Scientist: The target is a GCN5 N-acetyltransferase from Methylobacterium, possibly just one domain of it.

Its sequence is: MSTKTFSVRRAKPADIGMLSAVFDAAWREAYQGVIPGVALERFIAKRGPASWRGMIGRGRGLAAMEFGDNLVAYAAYGRARDRSLTAEGEVDEIYVAPEYQGLGLGSRLFRAVRNDLADHGLARVGVWALADNGRARAFYEALGGRAGPEAIERVSGSCLPKVGYLFG

The starting design is a 78-residue minibinder: KKELEEILEEFEKVYKEAKKLLAKKKFKDEDNEEIVKGFGKKLKEFIKTAKDSGKKEEAKKRAKKYLKILKELKKEIE

Modelled complex:
């Protein structure tokens, strides 16, 4: 059912174009000037239709938030694969299109994802944020996340510190 | 052609109406209350920006986008 409210559902193959648009815009806004521009463009280029189809068709979750006929946000999540996070579920990605940011939509999407994970027995949830990503860290802290594990994310030969936030 | 100040007057009106509609709901709509609060914060930012004549044109474009979204949301709350 298409409504004018912000609603969350599972992504489907027909969404790939709009998912790519959200990803591209949100990544550029989040990381332009934070990571080298060549690395940023390479990460964006790697997320093609086959990558999205894999994310939709696998056993992991891919949630999309709609408003009318638009997708405005998405989150990728599932059973935790990173042993250092000490969680049952893991949110891999969560992004809101820039023109919809600052409205609490990320919080609403995160809660929907946690509810879905809990429905599958994965109530303890973790998420990584780069240590230098102050906006992401503030977001998770405002949601009641507890900073815990620390690790290094290696990106194009650079070592980027990251912090795990735990819920539940 | 609307000026930024006229857009912000309409924005404030629609924001207050959305708040009132949510306050009257039979069941608390915590998610939409949070979203409407977000629009309130954006409105305050734009009002502050409106006092800076050098930034009015960009602020006008952004405020129009948020106002359109808020109007659509208010219709769904009704």
């Amino acid at each position: 059912m298409s409504t004018k409210t912000f609603s969350v559902r599972r992504a489907k193959p027909a969404d790939i174009g709009m998912l790519s648009a959200v990803f591209d815009a949100a990544w550029r806004e989040a990381y332009q000037g934070v990571i080298p521009g060549v690395a940023l463009e390479r990460f964006i280029a790697k997320r093609g239709p086959a990558s999205w189809r894999g994310m939709i068709g696998r056993g992991r979750g891919l949630a999309a938030m709609e408003f009318g006929d638009n997708l405005v946000a998405y989150a990728a999540y599932g059973r935790a694969r990173d042993r250092s996070l000490t969680a049952e579920g893991e949110v891999d990605e969560i992004y809101v299109a820039p023109e919809y940011q600052g409205l609490g939509l990320g919080s609403r999407l995160f809660r929907a994802v946690r509810n879905d994970l809990a429905d599958h027995g994965l109530a303890r949830v973790g998420v990584w944020a780069l240590a230098d990503n102050g906006r992401a860290r503030a977001f998770y802290e405002a949601l009641g996340g507890r900073a815990g594990p620390e690790a290094i994310e290696r990106v194009s030969g650079s070592c980027l510190p990251k912090v795990g936030y735990l819920f539940g | 052609k609307k000026e930024l100040e006229e857009i912000l007057e309409e924005f404030e009106k629609v924001y207050k109406e959305a708040k009132k509609l949510l306050a009257k709901k039979k069941f608390k709509d915590e998610d939409n209350e949070e979203i409407v609060k977000g629009f309130g914060k954006k409105l305050k930012e734009f009002i502050k920006t409106a006092k800076d004549s050098g930034k009015k044109e960009e602020a006008k474009k952004r405020a129009k986008k948020y106002l359109k979204i808020l109007k659509e949301l208010k219709k769904e709350i009704e």

Where does it sit?

Colleague: Against a hydrophobic patch formed by the target's Phe6, Phe67, Tyr100, Leu103 and Leu105, with Thr5, Arg108 and Arg111 nearby. The binder's second and third helices cover it. All structures and outcomes here are computed, with nothing measured at the bench. Each trial mutates the template, meaning the best design so far, and is compared with it.

Scientist: The first trial is E34Y. The binder's Glu34, in helix 2, forms a salt bridge with target Arg111. What happens?

Colleague: Predicted affinity decreases sharply, and no reliable pose emerges. The lost charge pairing or the added bulk could be responsible.

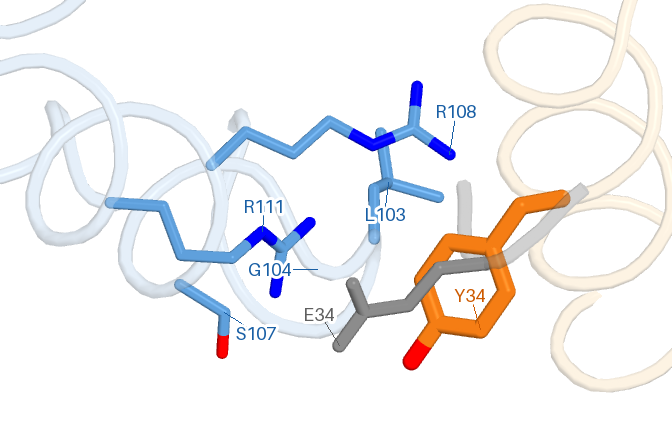
E34Y near target Arg108 and Arg111, with the old side chain gray, the new one orange and target residues blue. In every panel, a dashed line is a polar contact in that particular model; the text follows the consensus of the predictions, so the two can differ.

Scientist: And I69F? The binder's Ile69, in helix 3, rests against target Phe67 and Tyr100.

Colleague: It comes out behind in the prediction, with its placement uncertain. Another ring may fit poorly beside those aromatics.

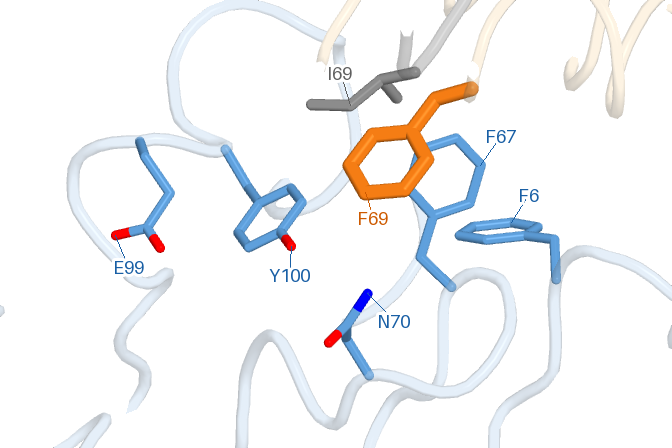
I69F beside target Phe6, Phe67 and Tyr100.

Scientist: What about Y66H? Tyr66, on the same helix, hydrogen-bonds to the backbone of target Gln101 and leans on target Leu103.

Colleague: Predicted affinity decreases, and the pose is unreliable. The shorter histidine may not reach that backbone.

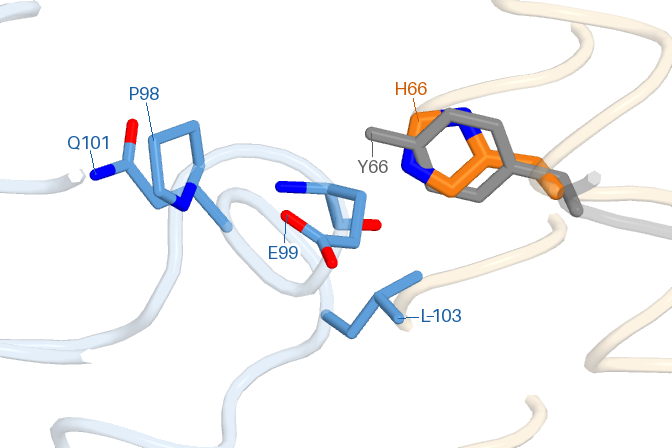
Y66H near target Glu99, Gln101 and Leu103.

Scientist: Next is I35F. Ile35, in the binder's helix 2, nestles against target Phe6, Leu105 and Arg108.

Colleague: This comes out far behind in the prediction, with no convincing docked arrangement. There is probably too little room for a ring.

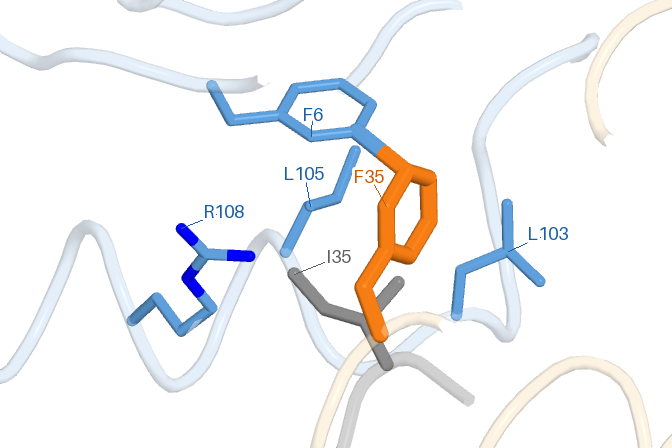
I35F among target Phe6, Leu103, Leu105 and Arg108.

Scientist: How does E76L fare? Glu76, late in the binder's helix 3, lies against target Thr5.

Colleague: Predicted affinity increases, making this the template. Leu76 keeps the Thr5 contact and adds target Phe67, while binder Asn32 also settles against Thr5. A nonpolar side chain likely suits that aromatic surface better than a carboxylate.

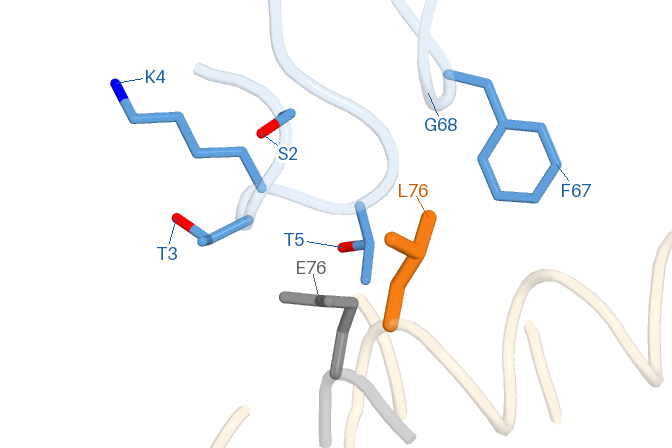
E76L beside target Thr5, Phe67 and Gly68.

Scientist: What of I69V, shortening the isoleucine that meets target Phe67 and Tyr100?

Colleague: Predicted affinity is about unchanged, so the template stays. Valine keeps those partners, suggesting the extra carbon is dispensable. Binder Tyr66 gains contact with target Glu99 and a hydrogen bond to the target's Pro98 backbone, while binder Leu73 loses target Phe6.

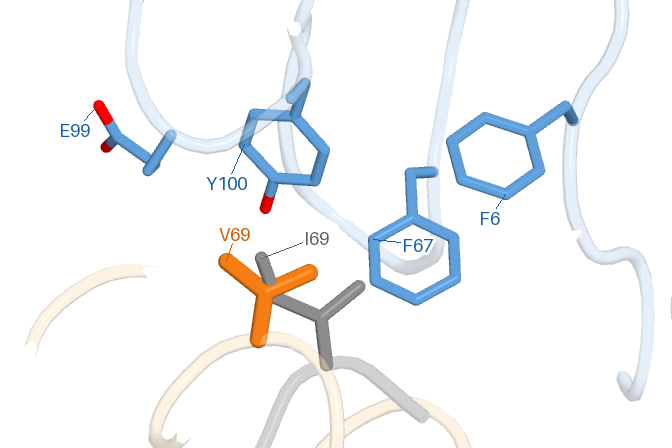
I69V near target Phe67, Glu99 and Tyr100.

Scientist: Then Y66K, replacing the tyrosine that touches the target's Gln101 backbone and Leu103?

Colleague: It comes out ahead in the prediction and is carried forward. Lys66 gives up Leu103 but hydrogen-bonds to the backbones of target Glu99 and Gln101, and binder Lys65 now touches Glu99. A long, flexible chain ending in an amine plausibly reaches carbonyls that histidine cannot.

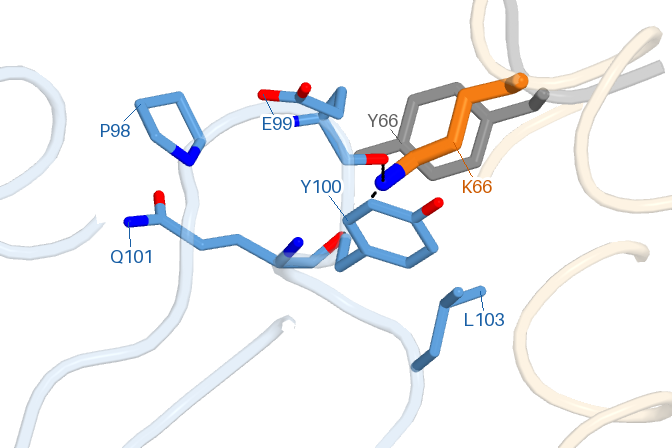
Y66K alongside target Glu99, Tyr100 and Gln101.

Scientist: What does E30P do? Glu30, at the start of the binder's helix 2, has no lasting contact with the target.

Colleague: The prediction is about level, and the mutation is not kept. Proline has no stable partner either, though binder Asp31 gains a salt bridge to target Lys4. A helix's first turn often tolerates proline, which may apply here.

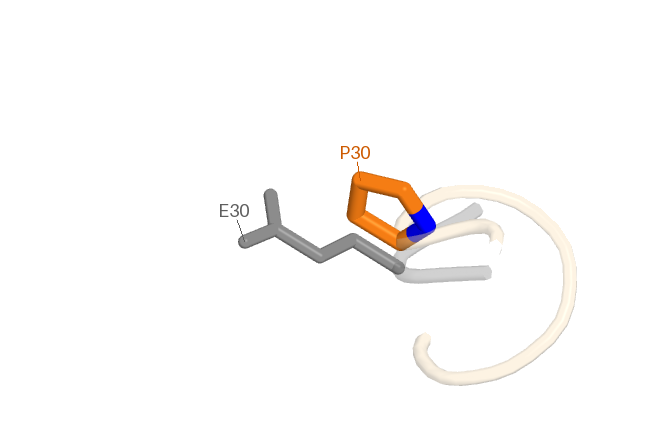
E30P, with no target residue close enough to show.

Scientist: Now N32K/K66I. The binder's Asn32, in helix 2, touches and hydrogen-bonds to target Thr5, while its Lys66 bonds to the target backbone at Glu99 and Gln101.

Colleague: There is a large decrease in predicted affinity. Lys32 bonds to the backbone of target Thr3 instead, and Ile66 only grazes Glu99. Binder Lys65 loses Glu99, although binder Lys42 picks up the Gln101 backbone. Isoleucine's side chain cannot donate hydrogen bonds, a plausible cost, but either mutation could be to blame.

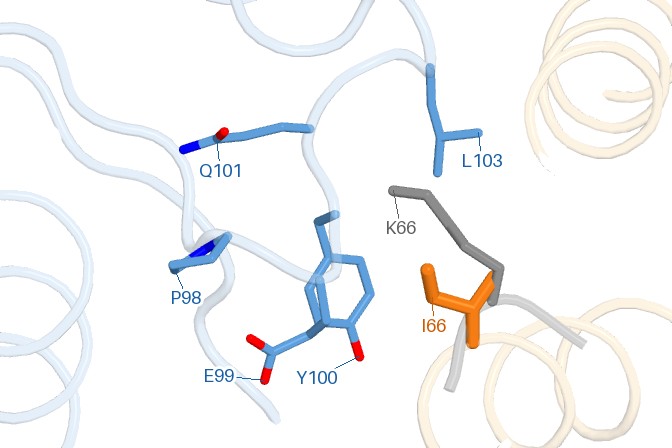
K66I near target Glu99, Gln101 and Leu103.

Scientist: And K2S/I35A? The binder's Lys2 sits in a loop with no regular target partner, and its Ile35 now presses on target Phe6 and Leu105.

Colleague: The pair comes out ahead in the prediction and becomes the template. Binder Ser2 remains unengaged, and Ala35 just brushes target Leu103. Binder Asp31 gains a salt bridge with target Arg111 and binder Glu34 meets target Gly104, while binder Lys65 loses target Glu99. A smaller residue may let helix 2 seat better, though neither mutation is tried alone.

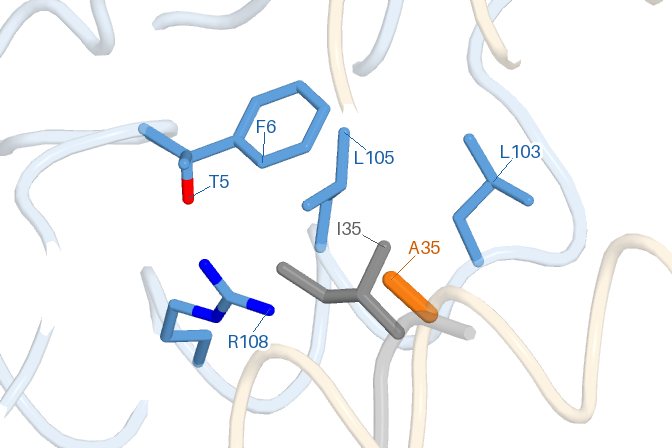
I35A among target Phe6, Leu103 and Leu105.

Scientist: What about L73G/L76F? Both leucines, in helix 3, contact target Thr5 and Phe67, and Leu73 also reaches target Phe6.

Colleague: Predicted affinity decreases steeply, leaving no trustworthy pose. Glycine removes a packing side chain and may weaken the helix, while phenylalanine may crowd its neighbors. Their effects cannot be separated.

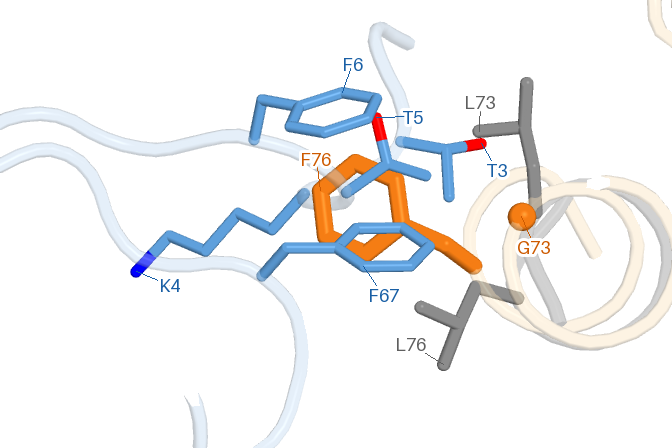
L73G/L76F laid onto the earlier design's pose, near target Thr5, Phe6 and Phe67.

Scientist: Next comes A35V/I69V. Binder Ala35 skims target Leu103, and binder Ile69 sits against target Phe67, Glu99 and Tyr100.

Colleague: It roughly ties in the prediction, so the template stands. Val35 rests on target Phe6 and Leu103, and Val69 keeps the same partners. Binder Arg62 pairs with target Glu29, but binder Asp31 and Glu34 lose target Arg111 and Gly104, respectively. Gains and losses may cancel.

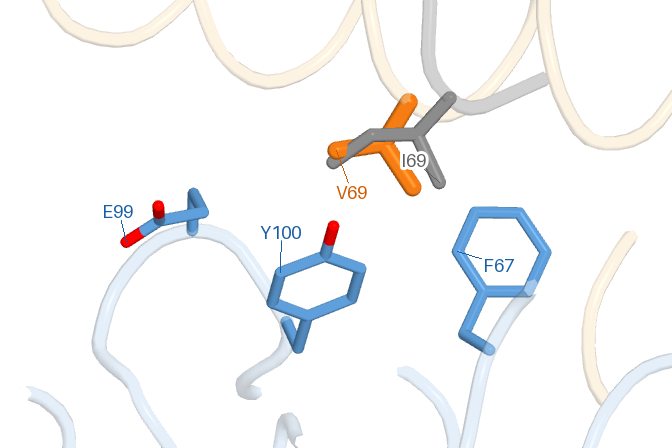
I69V against target Phe67, Glu99 and Tyr100.

Scientist: How about I77V? Ile77, at the end of the binder's helix 3, makes only glancing contact with target Thr5.

Colleague: It comes out far behind in the prediction. Val77 has no persistent target contact, but so small a change does not explain the drop.

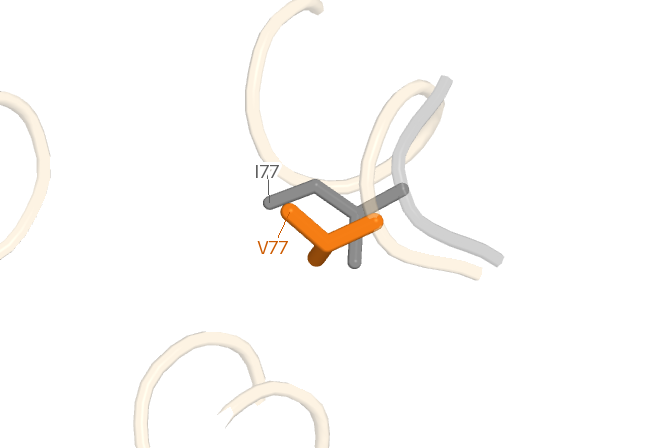
I77V, with the old binder laid onto the new pose and no target residue near enough to draw.

Scientist: And D29R/N32D? The binder's Asp29, in a loop, hydrogen-bonds to the backbone of target Thr3, and its Asn32 to target Thr5.

Colleague: Predicted affinity decreases. Arg29 touches the target's Ser2 and bonds to Thr5, and Asp32 retains the Thr5 bond, but binder Asp31 loses its salt bridge to target Arg111. Rearranging charges here may be unfavorable, though neither mutation can be singled out.

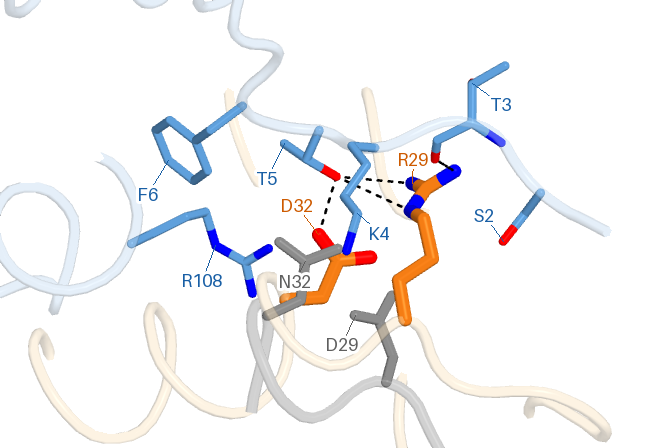
D29R/N32D near target Ser2, Thr3, Thr5 and Arg108.

Scientist: What happens with I69V/L73F? Binder Ile69 meets target Phe67, Glu99 and Tyr100, and binder Leu73 meets target Thr5, Phe6 and Phe67.

Colleague: Predicted affinity increases, and both mutations are kept. Val69 holds its partners, while Phe73 retains Thr5 and Phe67 but not Phe6. Binder Ala35 now reaches Phe6, binder Lys66 touches target Leu103, and binder Glu72 hydrogen-bonds to Tyr100, though binder Asp31 loses target Arg111. Since I69V alone is neutral on an earlier template, the ring beside Phe67 may be what helps, but the two could act together.

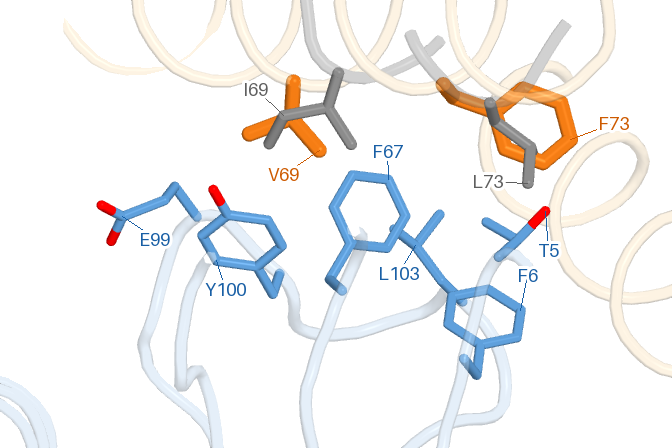
I69V/L73F beside target Thr5, Phe6, Phe67 and Tyr100.

Scientist: Which design is best overall?

Colleague: That one, carrying K2S/I35A/Y66K/I69V/L73F/E76L. It comes out far ahead of the start in the prediction, with a confidently modelled interface.

Its sequence is: KSELEEILEEFEKVYKEAKKLLAKKKFKDEDNEEAVKGFGKKLKEFIKTAKDSGKKEEAKKRAKKKLKVLKEFKKLIE

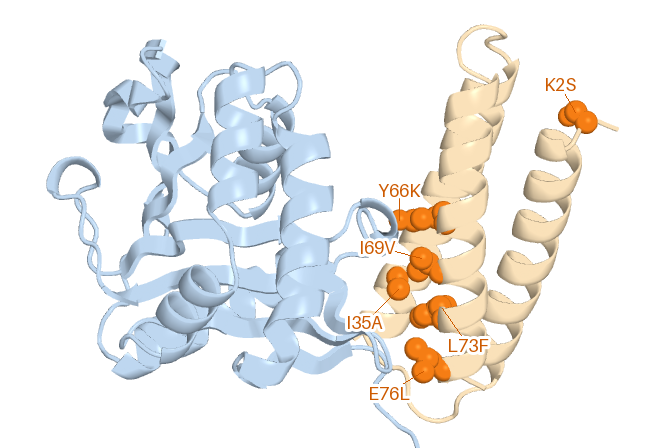
The final complex, with the target pale blue, the binder pale orange and side chains that differ from the start as orange spheres.

Scientist: So what does this target want from a binder?

Colleague: The predictions favor a nonpolar face on helix 3 over the target's Thr5, Phe67 and Tyr100: valine or isoleucine at binder position 69, phenylalanine at 73 (seen only alongside Val69), and leucine at 76. At 66 they favor lysine, donating hydrogen bonds to the target backbone at Glu99 and Gln101.

On helix 2, they favor a small residue at 35, alanine or valine, and keeping Glu34. The best design also retains Asp31 paired with target Arg108, Asn32 bonded to target Thr5, and Phe39 on target Leu103, though positions 31 and 39 are never varied.

They disfavor tyrosine at binder position 34, phenylalanine at 35 or 69, histidine at 66 and valine at 77, along with the combinations N32K/K66I, L73G/L76F and D29R/N32D. Even on this aromatic patch, added bulk appears to help only where there is room for it.